How does a binder take hold of a site that is part greasy and part polar? That is the problem posed by our target, a cupin domain-containing protein from Rhizobium leguminosarum. Its strands offer hydrophobic side chains, while the loops beside them expose backbone and charged groups that need partners once water is pushed aside.

Here is the target: MATALKVELASLRQGDGLTAAFEGRAHEAPVSFFEVDMKEGGSVPLHRHPYAELWIVADGEVAFTVDGESGPARIGEVVIVPAGIAHCFQNTGRGRLQMTCIHASDTFITEWL

And here is our starting binder, a nanobody: QVQLVESGGGLVQTGDSLRLSCAASGRTFGIYSMGWFRQAPGKERELVAAIFFFGGDEYYADFAKGRFTISRDNAKNMLYLRMSSLKPEDTAVYYCAASRNPGGKFDVGTVDYWGQGTQVTVSS

Modelled complex:
């Protein structure tokens, strides 16, 4: 019978920021994720990964650009970013954006554009 | 391999402003934080300011708040530190730094790439 392992998200935050980063390689897990917590007006510049990424909006509203096509995403929606496709996003809602970004890799590989 | 090259240091007077630049070259894959450290003679290297990849979050040491501004130009692979209201105690070698570690603190132990440093000297 396997015993559950737990990791506190607070221990995974980048510096003094609220976004947490989980890299599955350190935990023998085949996926990685960012637990995004982003202030109003915050953004992530254009980048891409060699793997697919999924975004699940938990609270707030995000404006994205994926492969040059823009749109909003809101609570209850999943955004799918295919491998190799350039993308960026911005918190265009009122208040903080909370979103899980799941990377189909046990380690983060990010190319800035 | 990432190379970091600082510029913009020099001798200035109390109250002056100065902008430091850091050019990043090579493959910058997986760089999640960048920042500036400084080291005064006989002191340990200390974090001045950092900018993180996600969230637009910036960190400033207490002595830097209100006087220094960090910024990044991703298209040019440049990191900047604008320093204003400079004081003699700001005299130090300033280092550009980058980390591939997406988690944890940005401190001396987590830095993967260092520049050679640029001297800032603030006279009375």
């Amino acid at each position: 019978m396997a015993t559950a392992l737990k990791v506190e998200l607070a221990s995974l935050r980048q510096g003094d920021g609220l976004t947490a980063a989980f890299e599955g390689r350190a935990h023998e897990a085949p996926v990685s994720f960012f637990e995004v917590d982003m202030k109003e007006g915050g953004s992530v510049p254009l980048h891409r990964h060699p793997y697919a990424e999924l975004w699940i909006v938990a609270d707030g509203e995000v404006a994205f650009t994926v492969d040059g096509e823009s749109g909003p995403a809101r609570i209850g929606e999943v955004v799918i970013v295919p491998a190799g496709i350039a993308h960026c996003f911005q918190n265009t809602g009122r208040g903080r954006l909370q979103m899980t970004c799941i990377h189909a890799s046990d380690t983060f590989i990010t190319e800035w554009l | 391999q990432v190379q970091l090259v600082e510029s913009g240091g020099g001798l200035v007077q109390t109250g002056d402003s100065l902008r430091l630049s850091c050019a990043a070259s090579g493959r910058t894959f997986g760089i999640y934080s960048m920042g500036w450290f400084r080291q005064a003679p006989g002191k340990e290297r200390e974090l001045v300011a950092a900018i993180f990849f996600f969230g637009g979050d910036e960190y400033y040491a207490d002595f830097a708040k209100g006087r220094f501004t960090i910024s990044r130009d991703n298209a040019k692979n440049m990191l900047y530190l604008r320093m204003s209201s400079l004081k003699p105690e700001d005299t130090a070698v300033y280092y550009c730094a980058a980390s591939r570690n997406p988690g944890g603190k940005f401190d001396v132990g987590t830095v993967d790439y260092w520049g050679q440093g640029t001297q800032v000297t603030v006279s009375s």

Every structure and binding outcome we discuss is predicted by computation, and none is measured. Numbering runs sequentially along each chain, with no antibody scheme.

In the starting model, all three binding loops take part. The binder's CDR1 lies against the end of the target chain, CDR2 presents Phe52, Phe53 and Phe54, and CDR3 meets the target loop around Gln14.

## Round 1: F52R, F53M, G56S, G104V

We begin with four mutations. The binder's Phe52 rests on target Gln14 and Gly15, and its Phe53 on target Val44, His47, Thr110 and Trp112. Its Gly56 grazes target Lys39, while its Gly104 makes backbone hydrogen bonds with target Arg13 and Gly15.

Relative to the running best, our starting design, predicted binding deteriorates sharply. No reliable pose emerges. Lost aromatic packing is a plausible cause, but we cannot single out one mutation.

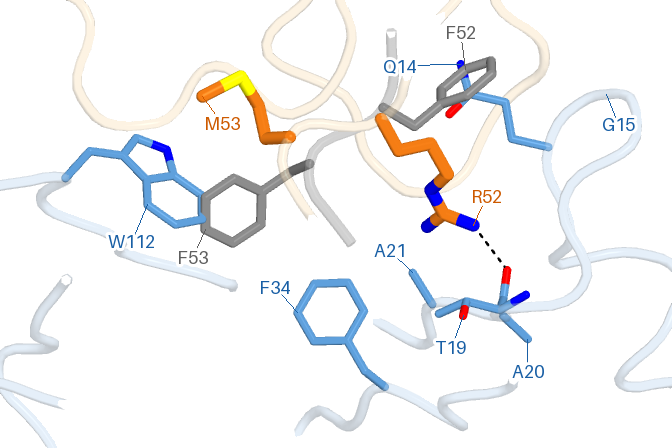
F53M and F52R near target Gln14, Gly15 and Trp112, with old side chains gray, new ones orange and target residues blue. These views use one predicted model apiece and draw its polar contacts as dashes; the discussion ignores those that don't recur across predictions.

## Round 2: F54W

The binder's Phe54 sits among target Thr19, Phe34, Val44 and Phe89. The thing to know about F54W is that it greatly weakens the modelled interaction. The binder is no longer placed with confidence, which suggests that this hydrophobic pocket cannot accommodate the larger ring.

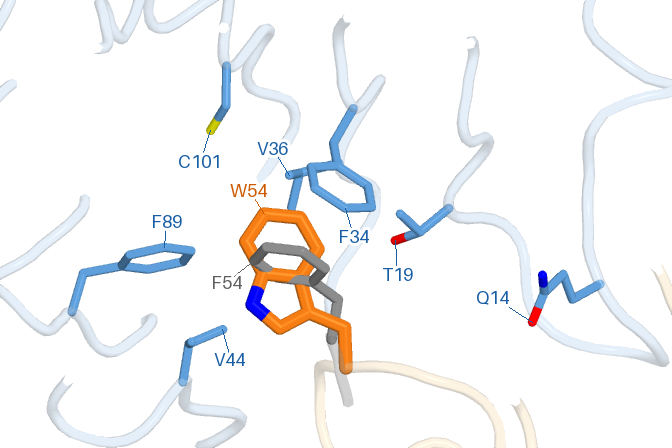
F54W among target Thr19, Phe34, Val44 and Phe89.

## Round 3: P102Y

In CDR3, Pro102 leans on target Phe108, and its backbone hydrogen-bonds to target Gln14. Under P102Y, expected affinity moves steeply downward, and the pose becomes uncertain. Proline restricts the backbone, so tyrosine may cost the loop its shape as well as adding bulk.

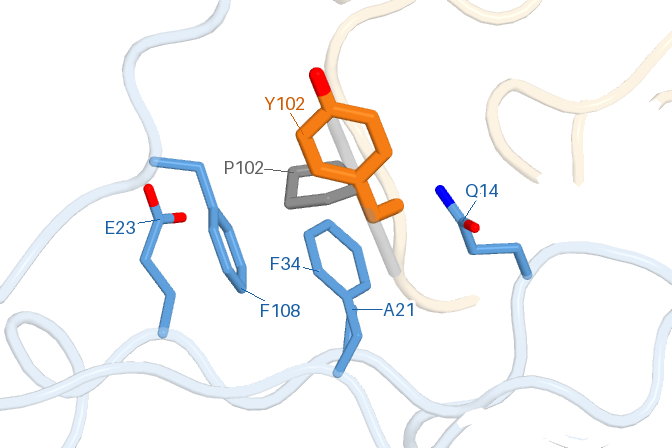
P102Y laid onto the earlier pose, beside target Gln14, Glu23 and Phe108.

## Round 4: K105S

Further along CDR3, Lys105 only brushes target Gly15. With K105S, predicted binding falls far below the running best, and no convincing complex forms. So slight a contact doesn't explain this, though the lost positive charge may matter.

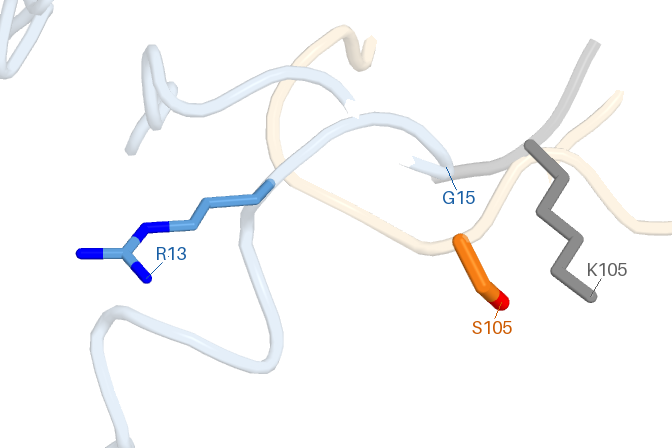
K105S near target Arg13 and Gly15.

## Round 5: F29Y, F53M

In CDR1, Phe29 lies against target Glu111, while the binder's Phe53 covers the target patch that includes Val44 and Trp112. What we learn about this pair is that it severely weakens the predicted interaction. Without a trustworthy pose, we could blame the added hydroxyl, the missing ring, or both.

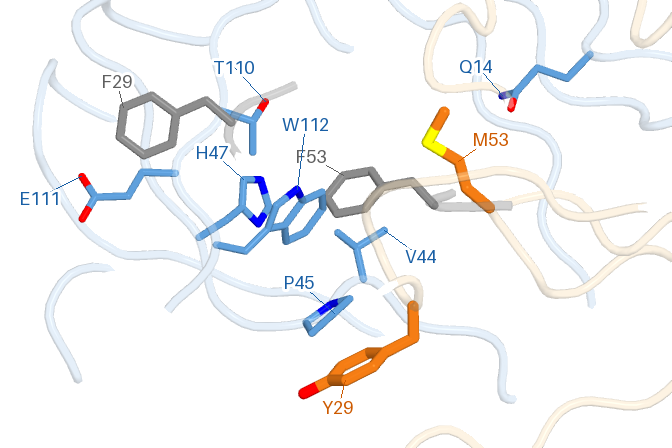
F53M and F29Y with target Val44, His47, Glu111 and Trp112.

## Round 6: G30S

The binder's Gly30, in CDR1, makes glancing contact with target Thr110. Under G30S, computed affinity moves downward. The placement is unreliable, and the contacts offer no clear reason.

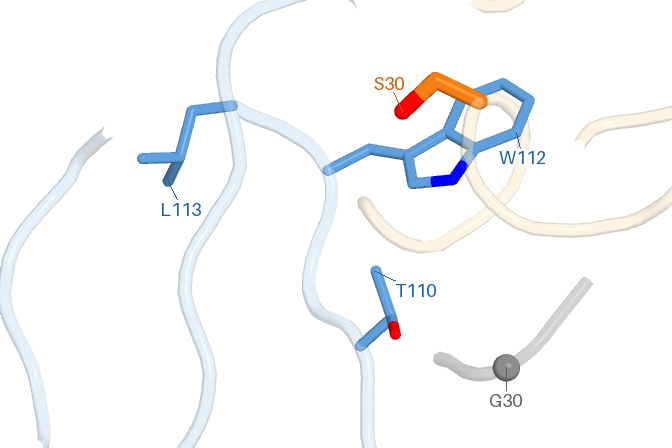
G30S laid onto the earlier pose, near target Thr110, Trp112 and Leu113.

## Round 7: P102L

We return to the binder's Pro102, beside target Gln14 and Phe108, this time with leucine. Against the running best, modelled binding deteriorates badly, leaving no dependable pose. An aliphatic replacement fares like an aromatic one, so proline's compact, constrained ring is probably what counts.

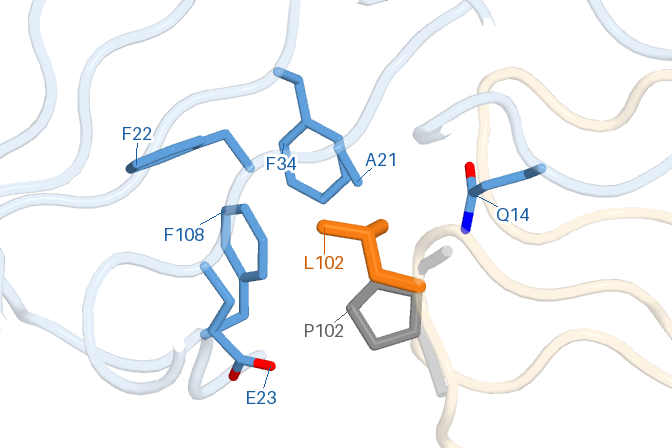
P102L laid onto the earlier pose, with target Gln14, Phe34 and Phe108.

## Round 8: I31L, G55A

Ile31 in CDR1 skims target Trp112, and Gly55 in CDR2 lies lightly against target residues including Met38, Ser43 and Val44. The point about these mutations is that together they greatly weaken the predicted interaction. The complex is unresolved. Perhaps binder position 55 has no room for a methyl group, or position 31 needs isoleucine's shape.

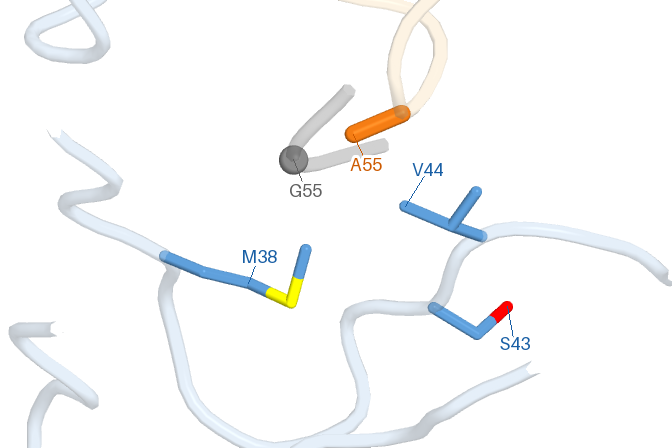
G55A beside target Met38, Ser43 and Val44.

## Round 9: G104D, F106M

The binder's Gly104 pairs with the backbone of target Arg13 and Gly15, whereas its Phe106 has no consistent partner. Under G104D and F106M, expected affinity drops a long way, and no firm pose remains. Aspartate might disturb that backbone pairing, though this round doesn't separate the two mutations.

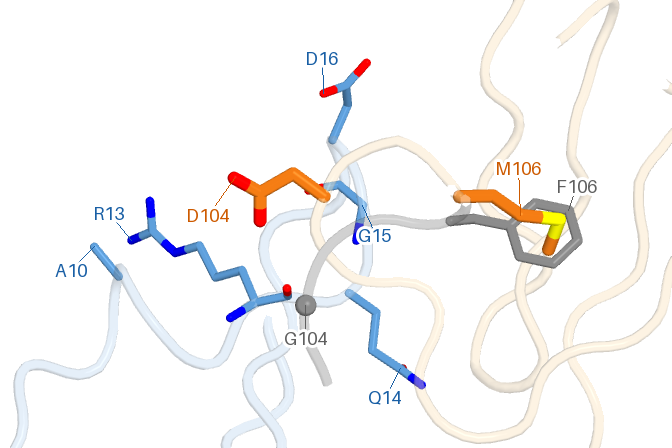
G104D and F106M laid onto the earlier pose, near target Arg13, Gly15 and Asp16.

## Round 10: F29I, G30Q, F52L, F54V

Here three binder rings become aliphatic: Phe29 on target Glu111, Phe52 on target Gln14 and Gly15, and Phe54 in the pocket. The binder's Gly30, near target Thr110, becomes glutamine.

Compared with the running best, predicted binding is far poorer. We get no credible pose, and can only infer that smaller hydrophobic groups may not substitute for these rings.

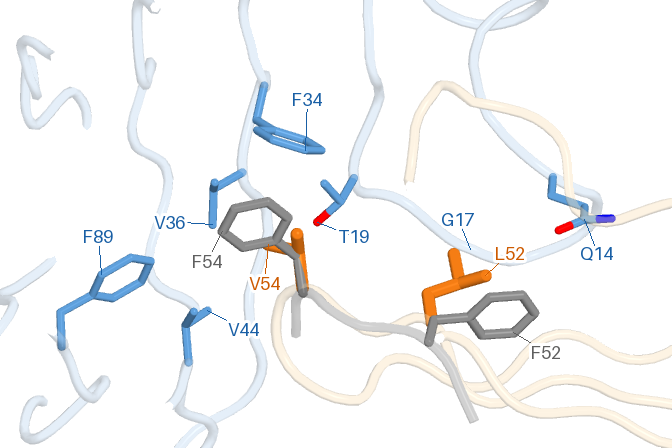
F54V and F52L with target Gln14, Thr19, Phe34 and Phe89.

## Round 11: G30N, F54L, G104D, F106M

This set changes the binder's Gly30 near target Thr110, its pocket residue Phe54, its backbone-paired Gly104 and its unengaged Phe106. The thing to know is that the combination strongly weakens the computed interaction. The pose is again in doubt. Leucine may underfill the pocket, but the pair shared with round 9 could suffice to explain the loss.

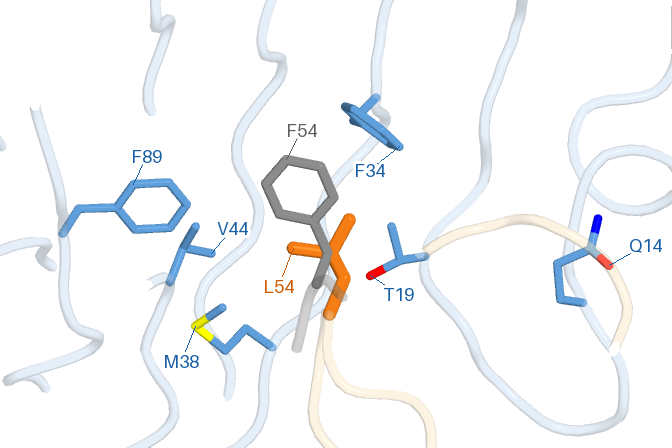
F54L among target Thr19, Phe34, Val44 and Phe89.

## Round 12: K105I, F106M, D107S, V108A

In this stretch of CDR3, Lys105 grazes target Gly15, and the binder's Phe106, Asp107 and Val108 make no lasting target contact. Under these mutations, predicted affinity moves far downward, with no settled pose. Direct contacts don't account for it; altered loop shape or charge might.

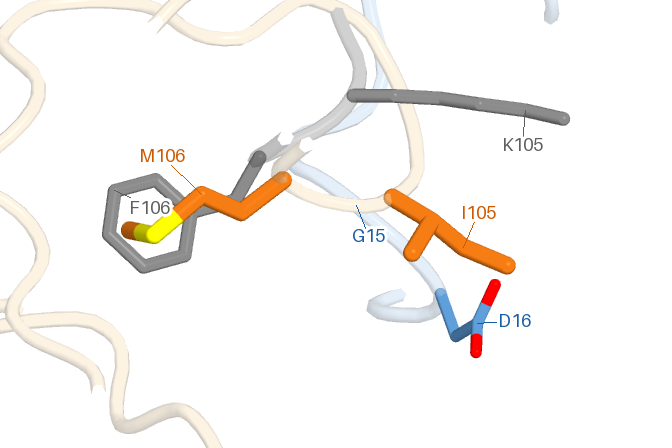
K105I and F106M laid onto the earlier pose, near target Gly15 and Asp16.

## Round 13: I31F

The binder's Ile31, just in reach of target Trp112, becomes phenylalanine. Relative to the running best, modelled binding deteriorates greatly, and the binder cannot be placed reliably. Together with round 8, this hints that isoleucine's branching helps shape CDR1.

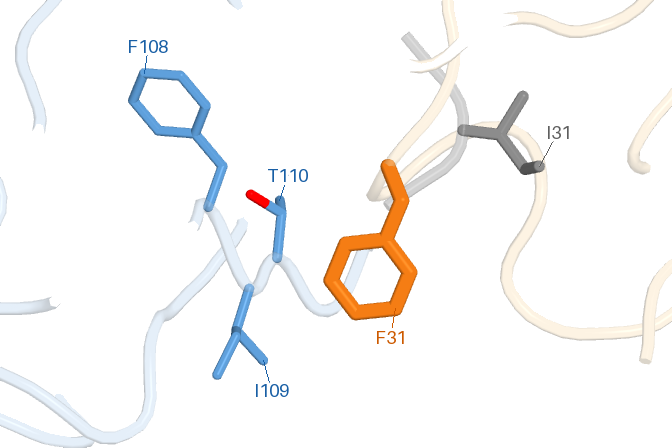
I31F near target Phe108, Ile109 and Thr110.

## Round 14: G30N, Y32S, N101K, K105R

The binder's Tyr32 rests on target Phe34 and Phe108 and hydrogen-bonds to target Thr110. Its Gly30, Asn101 and Lys105 merely brush target Thr110, Gln14 and Gly15, respectively. What matters about this set is that it greatly strengthens the predicted interaction. All four mutations go into the running best.

The new Lys101 forms a salt bridge with target Glu23. The binder's Asn30 and Ser32 only graze target Thr110 and Trp112, respectively, and its Arg105 has no stable contact. Elsewhere, binder Phe29 gains a backbone hydrogen bond with target Trp112, and binder Asp57 settles against target Gln14.

The charge pair is an attractive explanation, and removing tyrosine may let CDR1 reseat, but no mutation is tested alone.

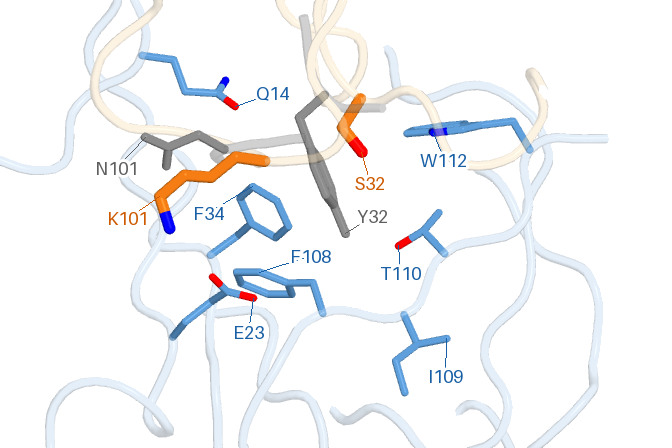
Y32S and N101K with target Glu23, Phe34, Phe108 and Trp112.

## Round 15: S32T, F53Y, F54E, G55D

In the running best, Ser32 skims target Trp112 and Phe53 presses on it. The binder's Phe54 fills the pocket, now including target Val36, and its backbone bonds to target Gln14. Its Gly55 brushes target Met38, Ser43 and Val44. Under these four mutations, expected affinity falls steeply.

The pose shifts. The binder's Tyr53 stays on target Trp112 and its Thr32 disengages, while its Glu54 keeps only target Phe34. New hydrogen bonds, from binder Asp55 to target Thr19 and from binder Asn30 to target Phe108 and Thr110, evidently don't compensate. Putting a carboxylate at a hydrophobic pocket is the likeliest cost.

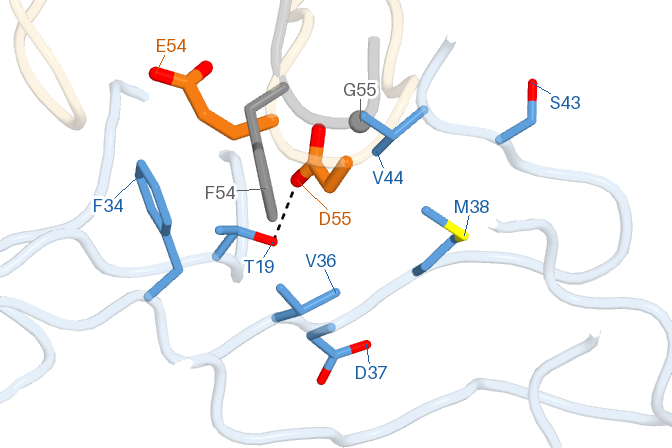
F54E and G55D with target Thr19, Phe34, Val36 and Val44.

## Round 16: F106M

Now F106M comes alone, at a CDR3 position with no steady hold on the target. Relative to the running best, predicted binding improves, and we carry the mutation forward.

The methionine makes no regular contact either. Instead, binder Phe29 gains packing on target Ile109 and Thr110 while losing its backbone bond to target Trp112, and binder Asn30 pairs with the backbone of target Thr110. Some contacts with target Gly15 and Asp16 disappear. The effect seems indirect, and it suggests that the companion mutations caused the losses in rounds 9, 11 and 12, although the background differed.

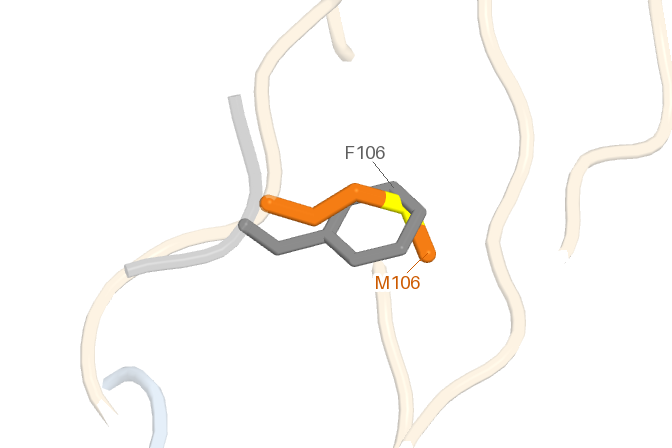
F106M, with no target residue close enough to be drawn.

## Round 17: F53I, D57G

The binder's Phe53 lies on target Trp112, and its Asp57 hydrogen-bonds to target Gln14 while packing against that residue and target Gly17. The thing to know about this pair is that it weakens the modelled interaction.

Isoleucine reaches target Pro45 and Trp112, but glycine scarcely touches the aspartate's former partners. Backbone bonds from binder Phe54 to target Gln14 and from binder Gly55 to target Ser43 also go. A looser CDR2 may outweigh the gains, which include a salt bridge from binder Arg105 to target Asp16.

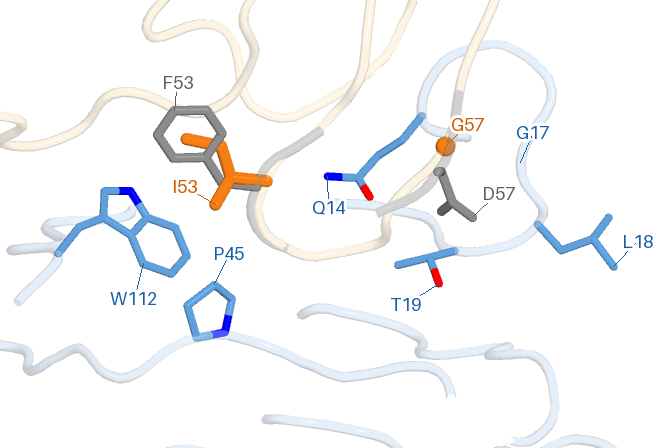
D57G and F53I with target Gln14, Gly17, Pro45 and Trp112.

## Round 18: R27S, Y59M

Arg27 in CDR1 forms a salt bridge with target Glu111, and Tyr59 in CDR2 rests on target Asp16. Under R27S and Y59M, computed affinity moves upward, and both join the running best.

Serine gives up the salt bridge, while methionine lies across target Gly15 and Asp16. The backbone of binder Tyr60 bonds to target Asp16, and binder Arg105 packs against target Gly15 and bonds to its backbone. Flexible methionine plausibly lets this loop fit more closely, though we cannot divide the credit.

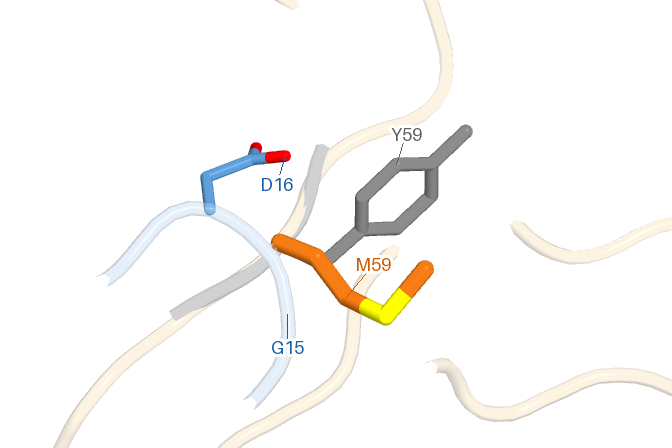
Y59M beside target Gly15 and Asp16.

## Round 19: F29S, F54N, P102I, G104W

The binder's Phe29 covers target Ile109 through Glu111, and its Phe54 occupies the pocket. Its Pro102 meets target Glu23 and Phe108, and its Gly104 pairs with target Arg13 and Gly15. Against the running best, predicted binding deteriorates sharply.

Binder Asn54 touches target Phe34 and Trp112 but leaves most of the pocket. Binder Ser29 trades packing for a backbone bond with target Trp112, and binder Ile102 keeps only target Phe108. Binder Trp104 lies on target Leu12 and Arg13 but loses the backbone bond to the latter. Lost aromatic packing and backbone pairing probably both contribute.

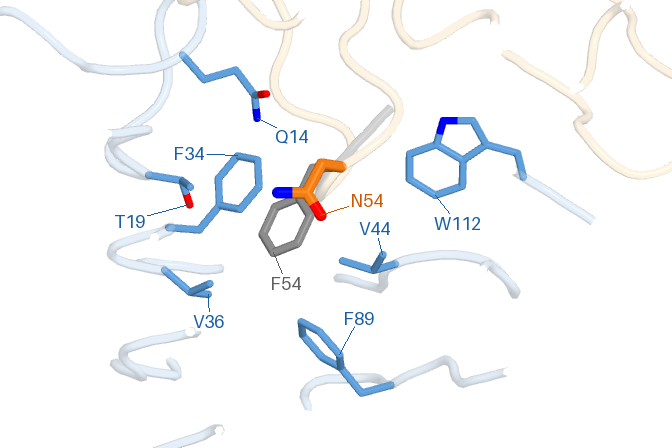
F54N among target Gln14, Phe34, Val44, Phe89 and Trp112.

## The overall best design

The best design comes from round 18. It carries R27S, G30N, Y32S, Y59M, N101K, K105R and F106M, and is predicted to bind far better than the start.

Here is its sequence: QVQLVESGGGLVQTGDSLRLSCAASGSTFNISSMGWFRQAPGKERELVAAIFFFGGDEMYADFAKGRFTISRDNAKNMLYLRMSSLKPEDTAVYYCAASRKPGGRMDVGTVDYWGQGTQVTVSS

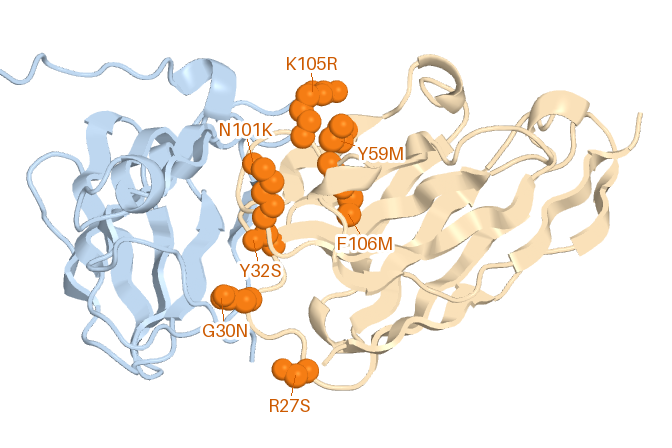
The whole final complex, with the target pale blue, the binder pale orange and side chains that differ from the start as orange spheres.

So what does this target want? The predictions favor phenylalanine at binder position 54, in the pocket of target Thr19, Phe34, Val36, Val44 and Phe89. They also favor keeping the binder's Phe29, Phe52 and Phe53, although those change only in combinations.

Around that core, they favor close pairing with the target's loops. The binder's Asp57, Met59, Gly104 and Arg105 hold the target stretch from Arg13 to Gly17, with the arginine bridging to target Asp16 in the final model. The binder's Asn30 bonds to the backbone of target Phe108 and Thr110, and its Gly55 to that of target Ser43. Its Ile31, Pro102 and Met106 may support loop shape. Its Ser32 and Lys101 arrive with the large gain, though the lysine's salt bridge is not among the final contacts.

The predictions argue against resizing the binder's Phe54 or making it polar, replacing its Pro102 or Ile31, or removing the positive charge at 105. Less directly, they also argue against adding side chains at its Gly55 and Gly104, where backbone meets backbone.